# Exploring mutations in a CheW minibinder

The target is the bacterial chemotaxis protein CheW.

Target sequence: MLFLLLNIDNQLYAIASQQVVEVLSLVILKTLPHTPKYVAGVFNYRGSVVPVLDLCQLMHDRPCCEHFSTRIVLINHCGCDRNETSKSEMPHLVGLIAERVVETLQTSETEMVDPNIEVDAAPYLGKIILNAQRMIQCIRPEYLTVTGNQ

Starting minibinder: SPKLKLERKDYNIMMRALKSHIERKMSELGKEDTKKLVQETAKKFKKAMKEALKTGDEEGLKKKLKELAQ

The predicted pose of the binder on its target:
């Protein structure tokens, strides 16, 4: 299993690399009214309007610092459109702001553990990877809420 | 055993303490012993978290988690 490691509020998180479309530098986002704080805004990606979530805000209640290392990780947010047949329509793309894209990590289920904790309103938190004396939280991006429905 | 339900803020407090404890011990343990330590320590932290939620004492919780990680 191949993961992309991210630094979010000085902690390591992992996303399955097969869900990653592209890693982008920060761009100017158009902010949206009446969205959760963690919805940083939208931008135009190849003619499509793509929502962007701030993972520092989502997970740690503060916005990501705007450093040279800060990135938008573009992911395929697999929803109801997995079988989309439209030729011109992009899949459900979502941008994720993280303070650093660290490295790729090859690992296996033998290095993973479930701490048996459910986090309210956070179904995107997966198992923990134990690798190279590091404890790394997996994120399942397909469970992120991108619209902020009330 | 059933999973503990926490709010994200409380999970972050627990995970910072857990990370600090586990990463200090990992060089001394095999892979399976490390997994057991994660689950055993998380179980202790779950109990402390449940009591702290009754009182709302975040600083007392942080101190208690540090003590349980000794």
């Amino acid at each position: 299993m191949l993961f992309l490691l991210l630094n979010i509020d000085n902690q390591l998180y992992a996303i399955a690399s097969q869900q990653v479309v592209e890693v982008l530098s920060l761009v100017i986002l158009k902010t949206l009214p009446h969205t959760p704080k963690y919805v940083a805004g939208v931008f135009n990606y190849r003619g499509s309007v793509v929502p962007v979530l701030d993972l520092c805000q989502l997970m740690h209640d503060r916005p990501c610092c705007e450093h040279f290392s800060t990135r938008i990780v573009l992911i395929n947010h697999c929803g109801c459109d997995r079988n989309e047949t439209s030729k011109s329509e992009m899949p459900h793309l979502v941008g994720l702001i993280a303070e650093r894209v660290v490295e790729t990590l090859q690992t296996s289920e033998t290095e993973m553990v479930d701490p048996n904790i459910e986090v309210d309103a956070a179904p995107y938190l997966g198992k923990i990877i134990l690798n190279a004396q590091r404890m790394i939280q997996c994120i399942r991006p397909e469970y992120l809420t991108v619209t902020g429905n009330q | 055993s059933p999973k503990l339900k926490l709010e994200r803020k409380d999970y972050n407090i627990m995970m910072r303490a857990l990370k600090s404890h586990i990463e200090r011990k990992m060089s001394e343990l095999g892979k399976e012993d490390t997994k057991k330590l994660v689950q055993e320590t998380a179980k202790k932290f779950k109990k402390a978290m449940k009591e702290a939620l009754k009182t709302g004492d975040e600083e007392g919780l942080k101190k208690k988690l540090k003590e349980l990680a000794q």

All structures and binding outcomes here are computed, not measured.

## Design 1

What do the binder mutations R8W, M26Q and Q39L do to the starting design?

Prediction: They are predicted to impair binding severely. Trp8 reaches the target's Val119 and Leu125 but gives up arginine's salt bridge to Asp61. Gln26 loses methionine's contacts with target Leu130 and Arg134, Leu39 has no steady partner, and the binder shifts position. The starting design remains the incumbent, the best so far and the basis for the next comparison.

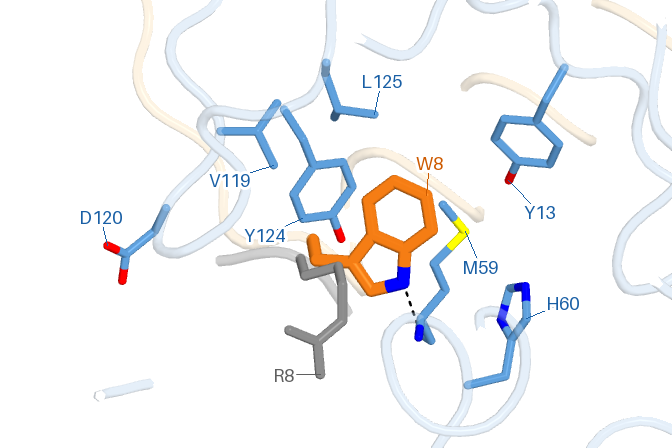
R8W near target Met59, His60 and Val119, with the old side chain gray, the new one orange and target residues blue. These views use one predicted model apiece and draw its polar contacts as dashes; the description keeps to bonds found in a majority of the models.

## Design 2

How does the binder fare with L6T, E7K, I22L and M26I?

Prediction: Predicted binding is greatly reduced. Thr6 keeps the backbone hydrogen bonds to target Glu118 and Asp120. However, Leu22 only grazes target Met135, and Ile26 retains just the target's Gln133. Both replacements are hydrophobic, so side-chain shape may matter here.

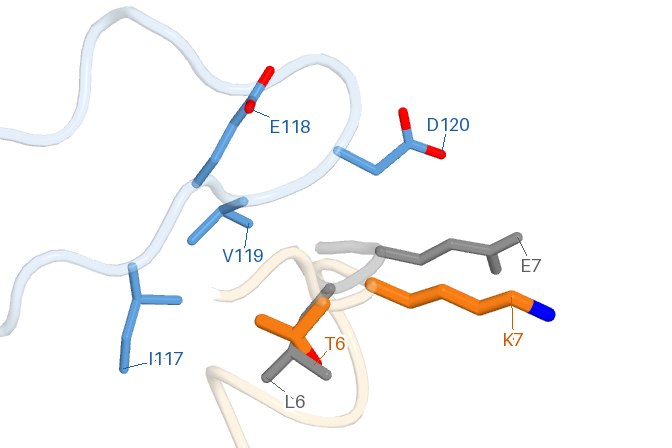
L6T and E7K beside target Ile117 through Asp120.

## Design 3

What follows from S1R, K3Q, L4I and Q39Y?

Prediction: This set is predicted to impair binding. Binder positions 4 and 39 lose their hydrogen bonds to the backbones of target Glu118 and Asp114, respectively. Gln3 makes only faint contact, and Arg1 adds nothing steady.

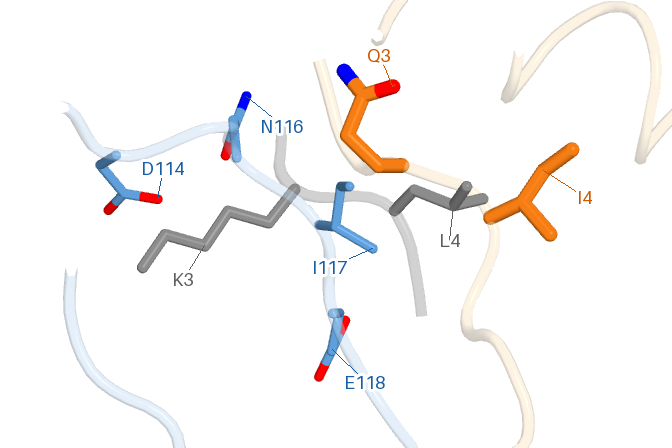
K3Q and L4I near target Asn116 and Glu118.

## Design 4

What happens with L4K, M15Y, K31Q and T34A?

Prediction: Predicted binding is improved, and this becomes the incumbent. Tyr15 keeps methionine's contact with target Ile128 and also lies against Met135 and Gln137, hydrogen-bonding to their backbones. Gln31 bonds to the backbone of target Leu130, while Lys4 and Ala34 lose contact. Tyrosine's ring and hydroxyl plausibly suit a strand surface offering both nonpolar and polar groups, though no mutation is isolated.

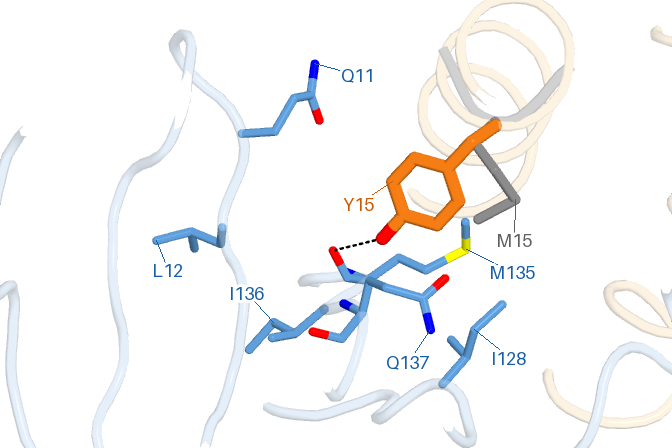
M15Y among target Ile128, Met135 and Gln137.

## Design 5

How does the incumbent respond to L6K, E7S, R8A and A42M?

Prediction: Predicted binding is essentially unchanged, so the incumbent stays. Lys6 and Ala8 lose hydrogen bonds to the backbones of target Asp120 and Leu58. Position 42 moves from target Ile117 to Pro115, while binder Lys46 takes up the Ile117 contact, perhaps compensating.

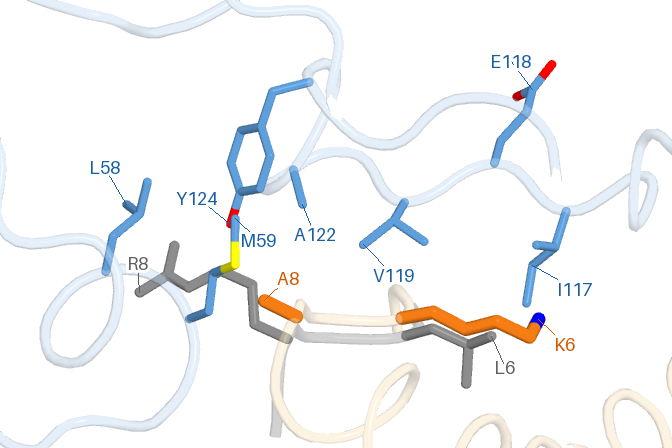
R8A and L6K near target Leu58, Glu118 and Val119.

## Design 6

What is the effect of Y11H, M14F, Y15A and E23P?

Prediction: Together they sharply reduce predicted binding. His11 loses tyrosine's contacts with target Ile117, Leu125 and Gln137, and Ala15 makes no lasting contact. Pro23 loses the hydrogen bond to target Met135 and may distort the first helix. Removing both tyrosines probably hollows out the interface.

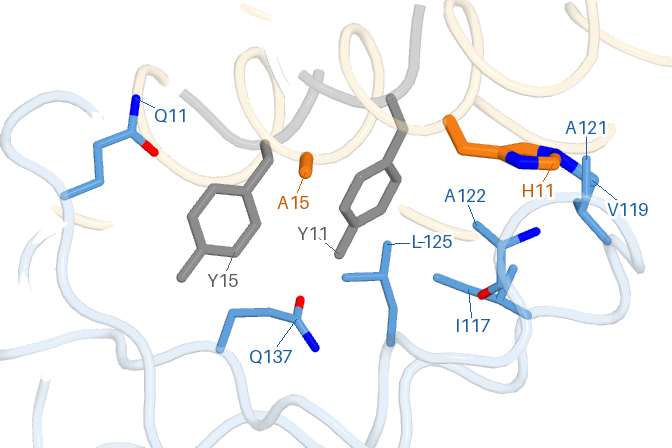
Y11H and Y15A with target Ile117, Leu125 and Gln137.

## Design 7

Where do E7P, R8F and K35F leave the binder?

Prediction: They are predicted to impair binding. Phe35 spreads across target Thr110 through Val113 and Leu130, and Phe8 meets target Met59. Neither ring can replace the former hydrogen bonds to the target backbone at Thr110 and Leu58. Pro7 may also strain its helix.

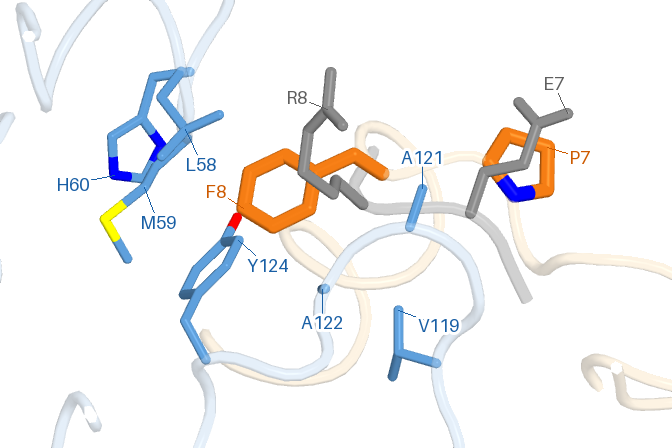
R8F and E7P near target Leu58, Met59 and Val119.

## Design 8

What comes of A34V, K35F, Q39G and A42R?

Prediction: Predicted binding falls steeply. The complex cannot be modelled reliably, so the new contacts are unknown. In the incumbent, these second-helix positions face target Thr110, Val113, Asp114, Ile117 and Leu130. Glycine could weaken the helix and arginine could crowd the interface, but both ideas are conjecture.

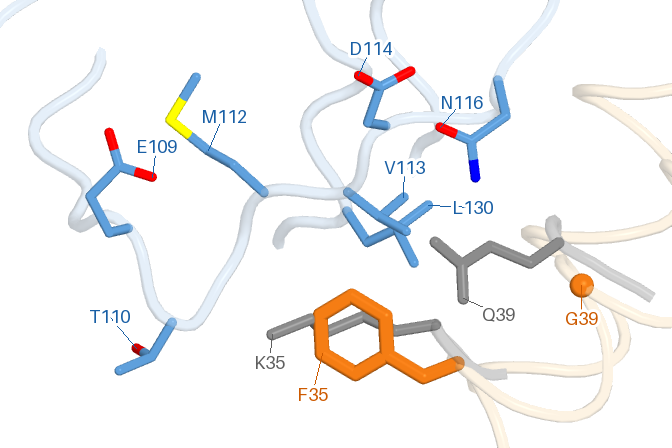
K35F and Q39G, overlaid on the incumbent's pose, near target Thr110, Val113 and Asp114.

## Design 9

How do P2A, H21Y, Q31K and A34T affect binding?

Prediction: It is predicted to stay about level, and the incumbent is kept. Lys31 trades a hydrogen bond to target Leu130 for a salt bridge with Glu111, while Thr34 restores packing against that leucine. Ala2 and Tyr21 have no steady partners. Either pairing at positions 31 and 34 seems acceptable.

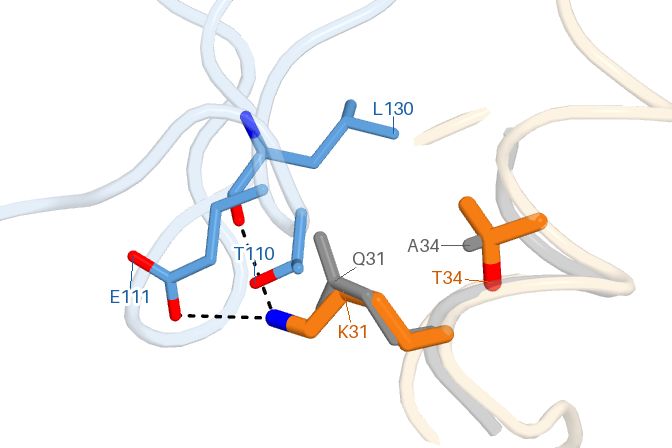
Q31K and A34T beside target Thr110, Glu111 and Leu130.

## Design 10

What if the binder carries E7Q, L18Q and V38F?

Prediction: Predicted binding is reduced. Phe38 extends to target Pro115, Ile128 and Met135, but the binder's Gln39 and Ala42 lose their contacts, suggesting that the ring displaces its neighbors. Gln18 still meets target Met135, though a polar amide probably suits it less than leucine.

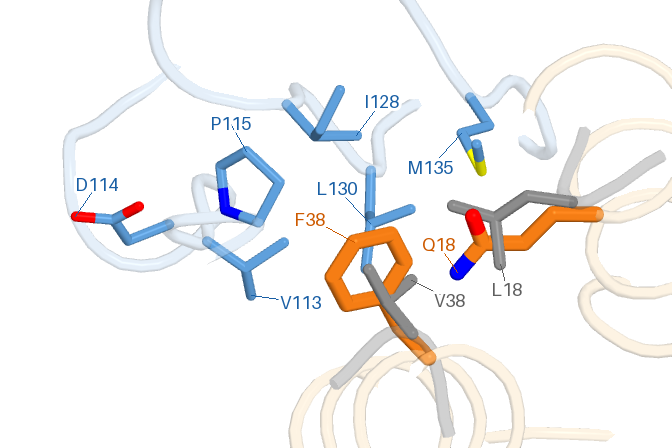
V38F and L18Q among target Val113, Pro115, Leu130 and Met135.

## Design 11

What do L6Y, N12R, Y15F and L18M bring?

Prediction: They leave predicted binding about the same and are not carried forward. Phe15 preserves the ring's contacts with target Ile128, Met135 and Gln137, without hydrogen bonds, and Met18 stays against that methionine. Arg12 gains a salt bridge to target Asp61, and Tyr6 reaches target Ile117. The hydroxyl at position 15 may be dispensable, or these gains may mask its loss.

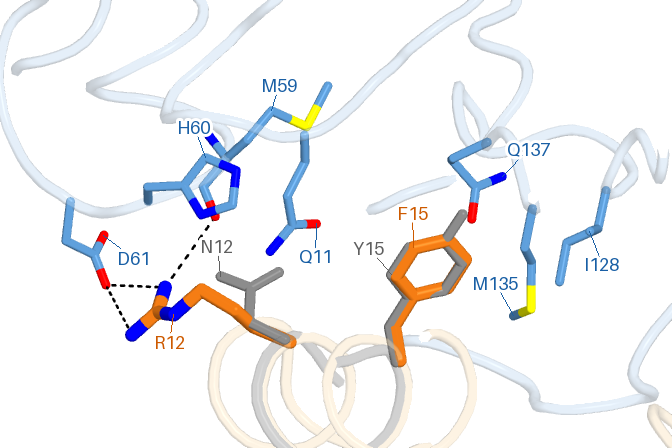
Y15F and N12R with target Asp61, Met135 and Gln137.

## Design 12

How do L6A, E32R and A42K play out?

Prediction: The combination is predicted to impair binding. Lys42 adds a hydrogen bond to the backbone of target Pro115, but Ala6 loses its bond to target Asp120, and Arg32 finds no partner. Binder Met14 also leaves target Ile117, hinting that a long, charged residue disturbs packing there.

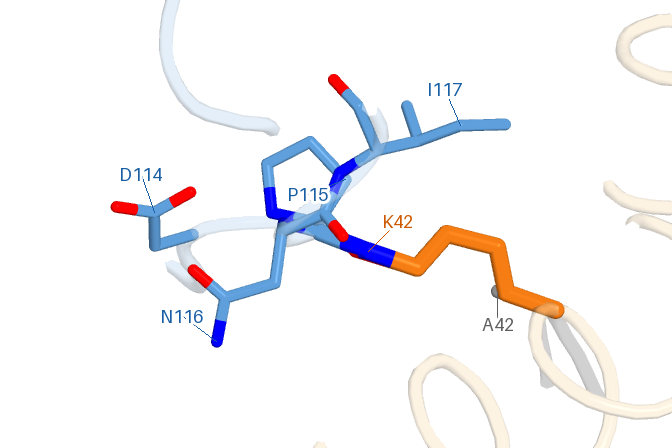
A42K beside target Pro115 and Ile117.

## Design 13

What results from K9R, D10F and Q39L?

Prediction: These mutations are predicted to improve binding, and all pass into the new incumbent. Leu39 keeps contact with target Val113, a nonpolar match, but loses the hydrogen bond to Asp114. Arg9 and Phe10 have no steady target contacts. Elsewhere, binder Lys5 gains a salt bridge to target Asp61, and Lys4 and Glu7 settle against target Ala121 and Val119. The benefit may be indirect; the mutated residues' contacts do not explain it.

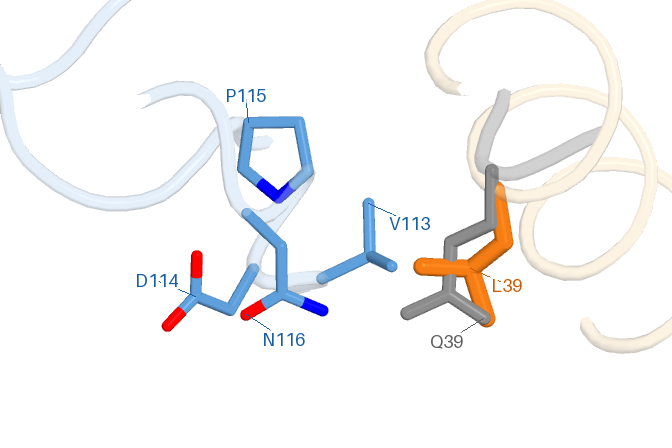
Q39L next to target Val113 and Asp114.

## Design 14

How does this incumbent take N12S, K19I and Q31Y?

Prediction: Its predicted binding is reduced. Ser12 and Ile19 lose hydrogen bonds to the backbones of target Met59 and Met135. Tyr31 covers more surface and switches its hydrogen bond from target Leu130 to Glu111, apparently without making up the difference.

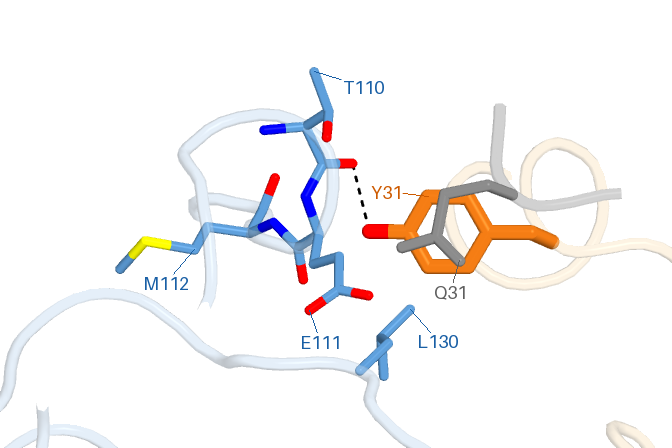
Q31Y near target Thr110, Glu111 and Leu130.

## Design 15

What is the outcome of E7Y, L18Y, E23M and K46R?

Prediction: A large drop in predicted binding follows. Hydrogen bonds to the target backbone vanish at Asp120 and Ala121 (from binder Glu7), Met135 (from Glu23) and Asn116 (from Lys46). Tyr18 gains no new partner. All the replacements still touch the target, so the lost polar contacts are a plausible cause.

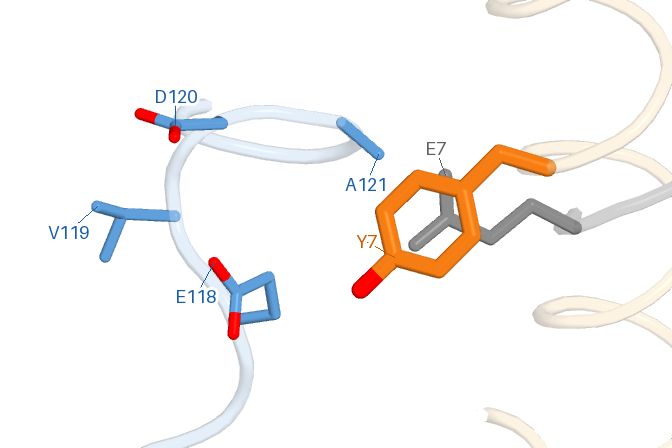
E7Y alongside target Val119, Asp120 and Ala121.

## Design 16

How does a design with Y15Q, E23D and M26Q compare?

Prediction: The mutations are predicted to impair binding. Gln15 hydrogen-bonds to target Gln137 but lacks the ring's packing. The shorter Asp23 only skims target Arg134 and Met135, and Gln26 lets go of target Leu130 and Arg134. This surface seems to need reach and nonpolar bulk.

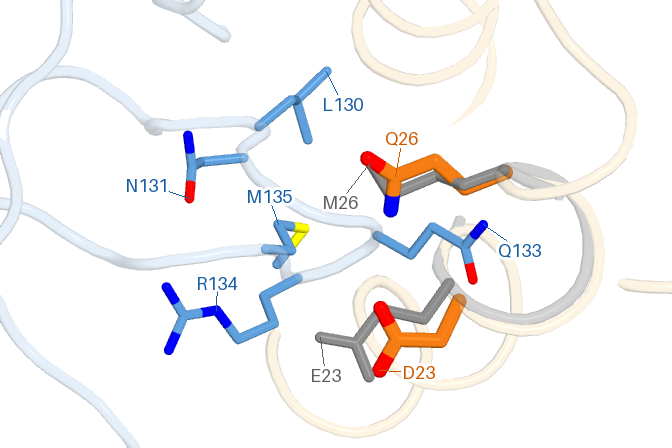
M26Q and E23D near target Leu130, Arg134 and Met135.

## Design 17

What happens when M26Y, L39F and K46F are combined?

Prediction: Predicted binding is strongly reduced. Both phenylalanines find broad contact around target Val113, and Tyr26 bonds to the backbone of target Ala132. Yet the binder shifts, and its Lys5, Glu7 and Arg8 lose contacts with target Asp61, Asp120 and Leu58. The rings may fit only by unseating that end.

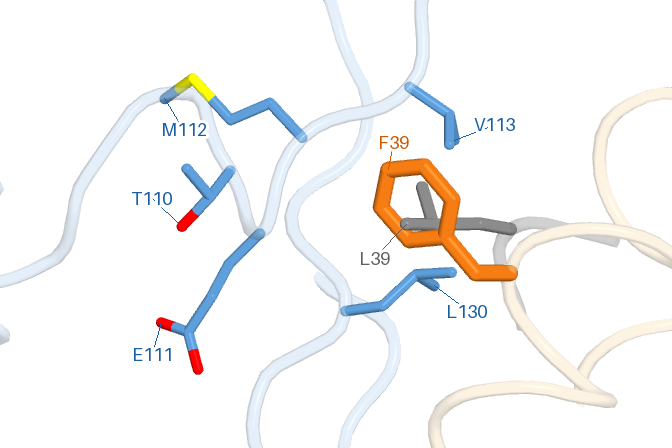
L39F near target Glu111, Val113 and Leu130, with the old binder overlaid on the new pose.

## Design 18

What do K4L, R9P, Y15M and A34T do?

Prediction: They are predicted to impair binding greatly. Met15 leaves target Met135 and Gln137 for Ile117. Leu4 and Thr34 pick up contacts, but binder Lys5 loses its salt bridge and Glu7 its bond to target Asp120, possibly because Pro9 disrupts the helix.

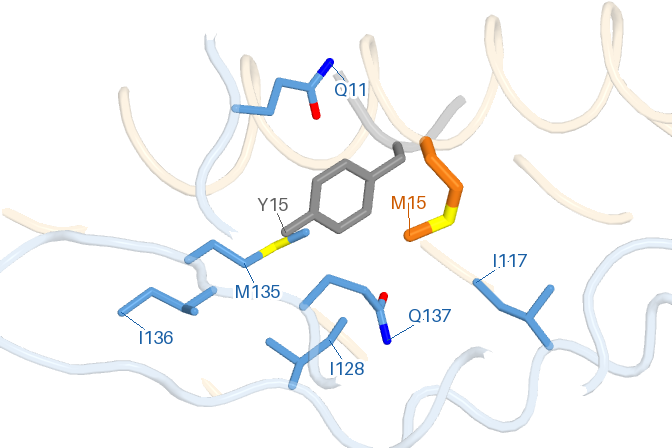
Y15M among target Ile117, Met135 and Gln137.

## What CheW wants from a binder

Design 13 is the best overall, with predicted binding far better than at the start. It carries L4K, M15Y, K31Q and T34A from design 4, plus K9R, D10F and Q39L.

Final sequence: SPKKKLERRFYNIMYRALKSHIERKMSELGQEDAKKLVLETAKKFKKAMKEALKTGDEEGLKKKLKELAQ

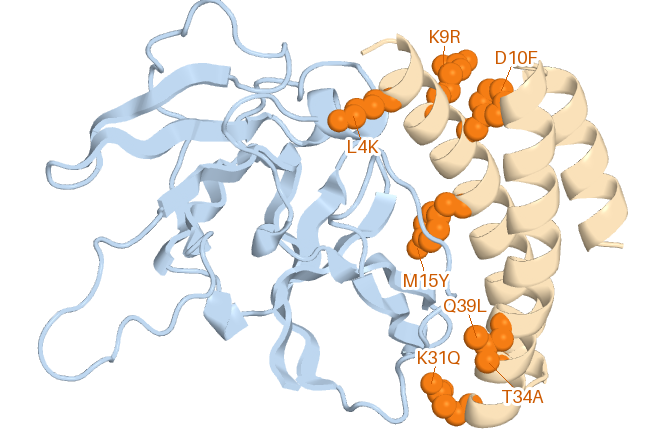
The final complex, with the target pale blue, the binder pale orange and side chains that differ from the start as orange spheres.

The final interface is modelled with confidence, but mutations came in groups, so preferences at single positions are inferences.

On the binder's first helix, the predictions favor an aromatic center: Tyr11 against target Ile117, Val119 and Leu125, and tyrosine or perhaps phenylalanine at 15 against target Met135 and Gln137. Nonpolar Leu18 and Ile22 cover that methionine, while flexible Met26 reaches target Leu130 and Arg134.

Around this center, they favor polar side chains that reach the target's backbone, notably binder Glu7, Asn12, Lys19, Glu23, Lys35 and Lys46. Binder Lys5 and Arg16 complement target Asp61 and Asp9. On the second helix, glutamine or lysine fits position 31, and the modestly sized Val38, Leu39 and Ala42 suit target Val113, Ile117 and Leu130.

The predictions disfavor sets that put proline within the first helix, remove the ring at 15, replace Glu23 or Met26, or add aromatic bulk to the second helix's binding face. They generally favor preserving the existing hydrogen bonds and fit over simply touching more of CheW.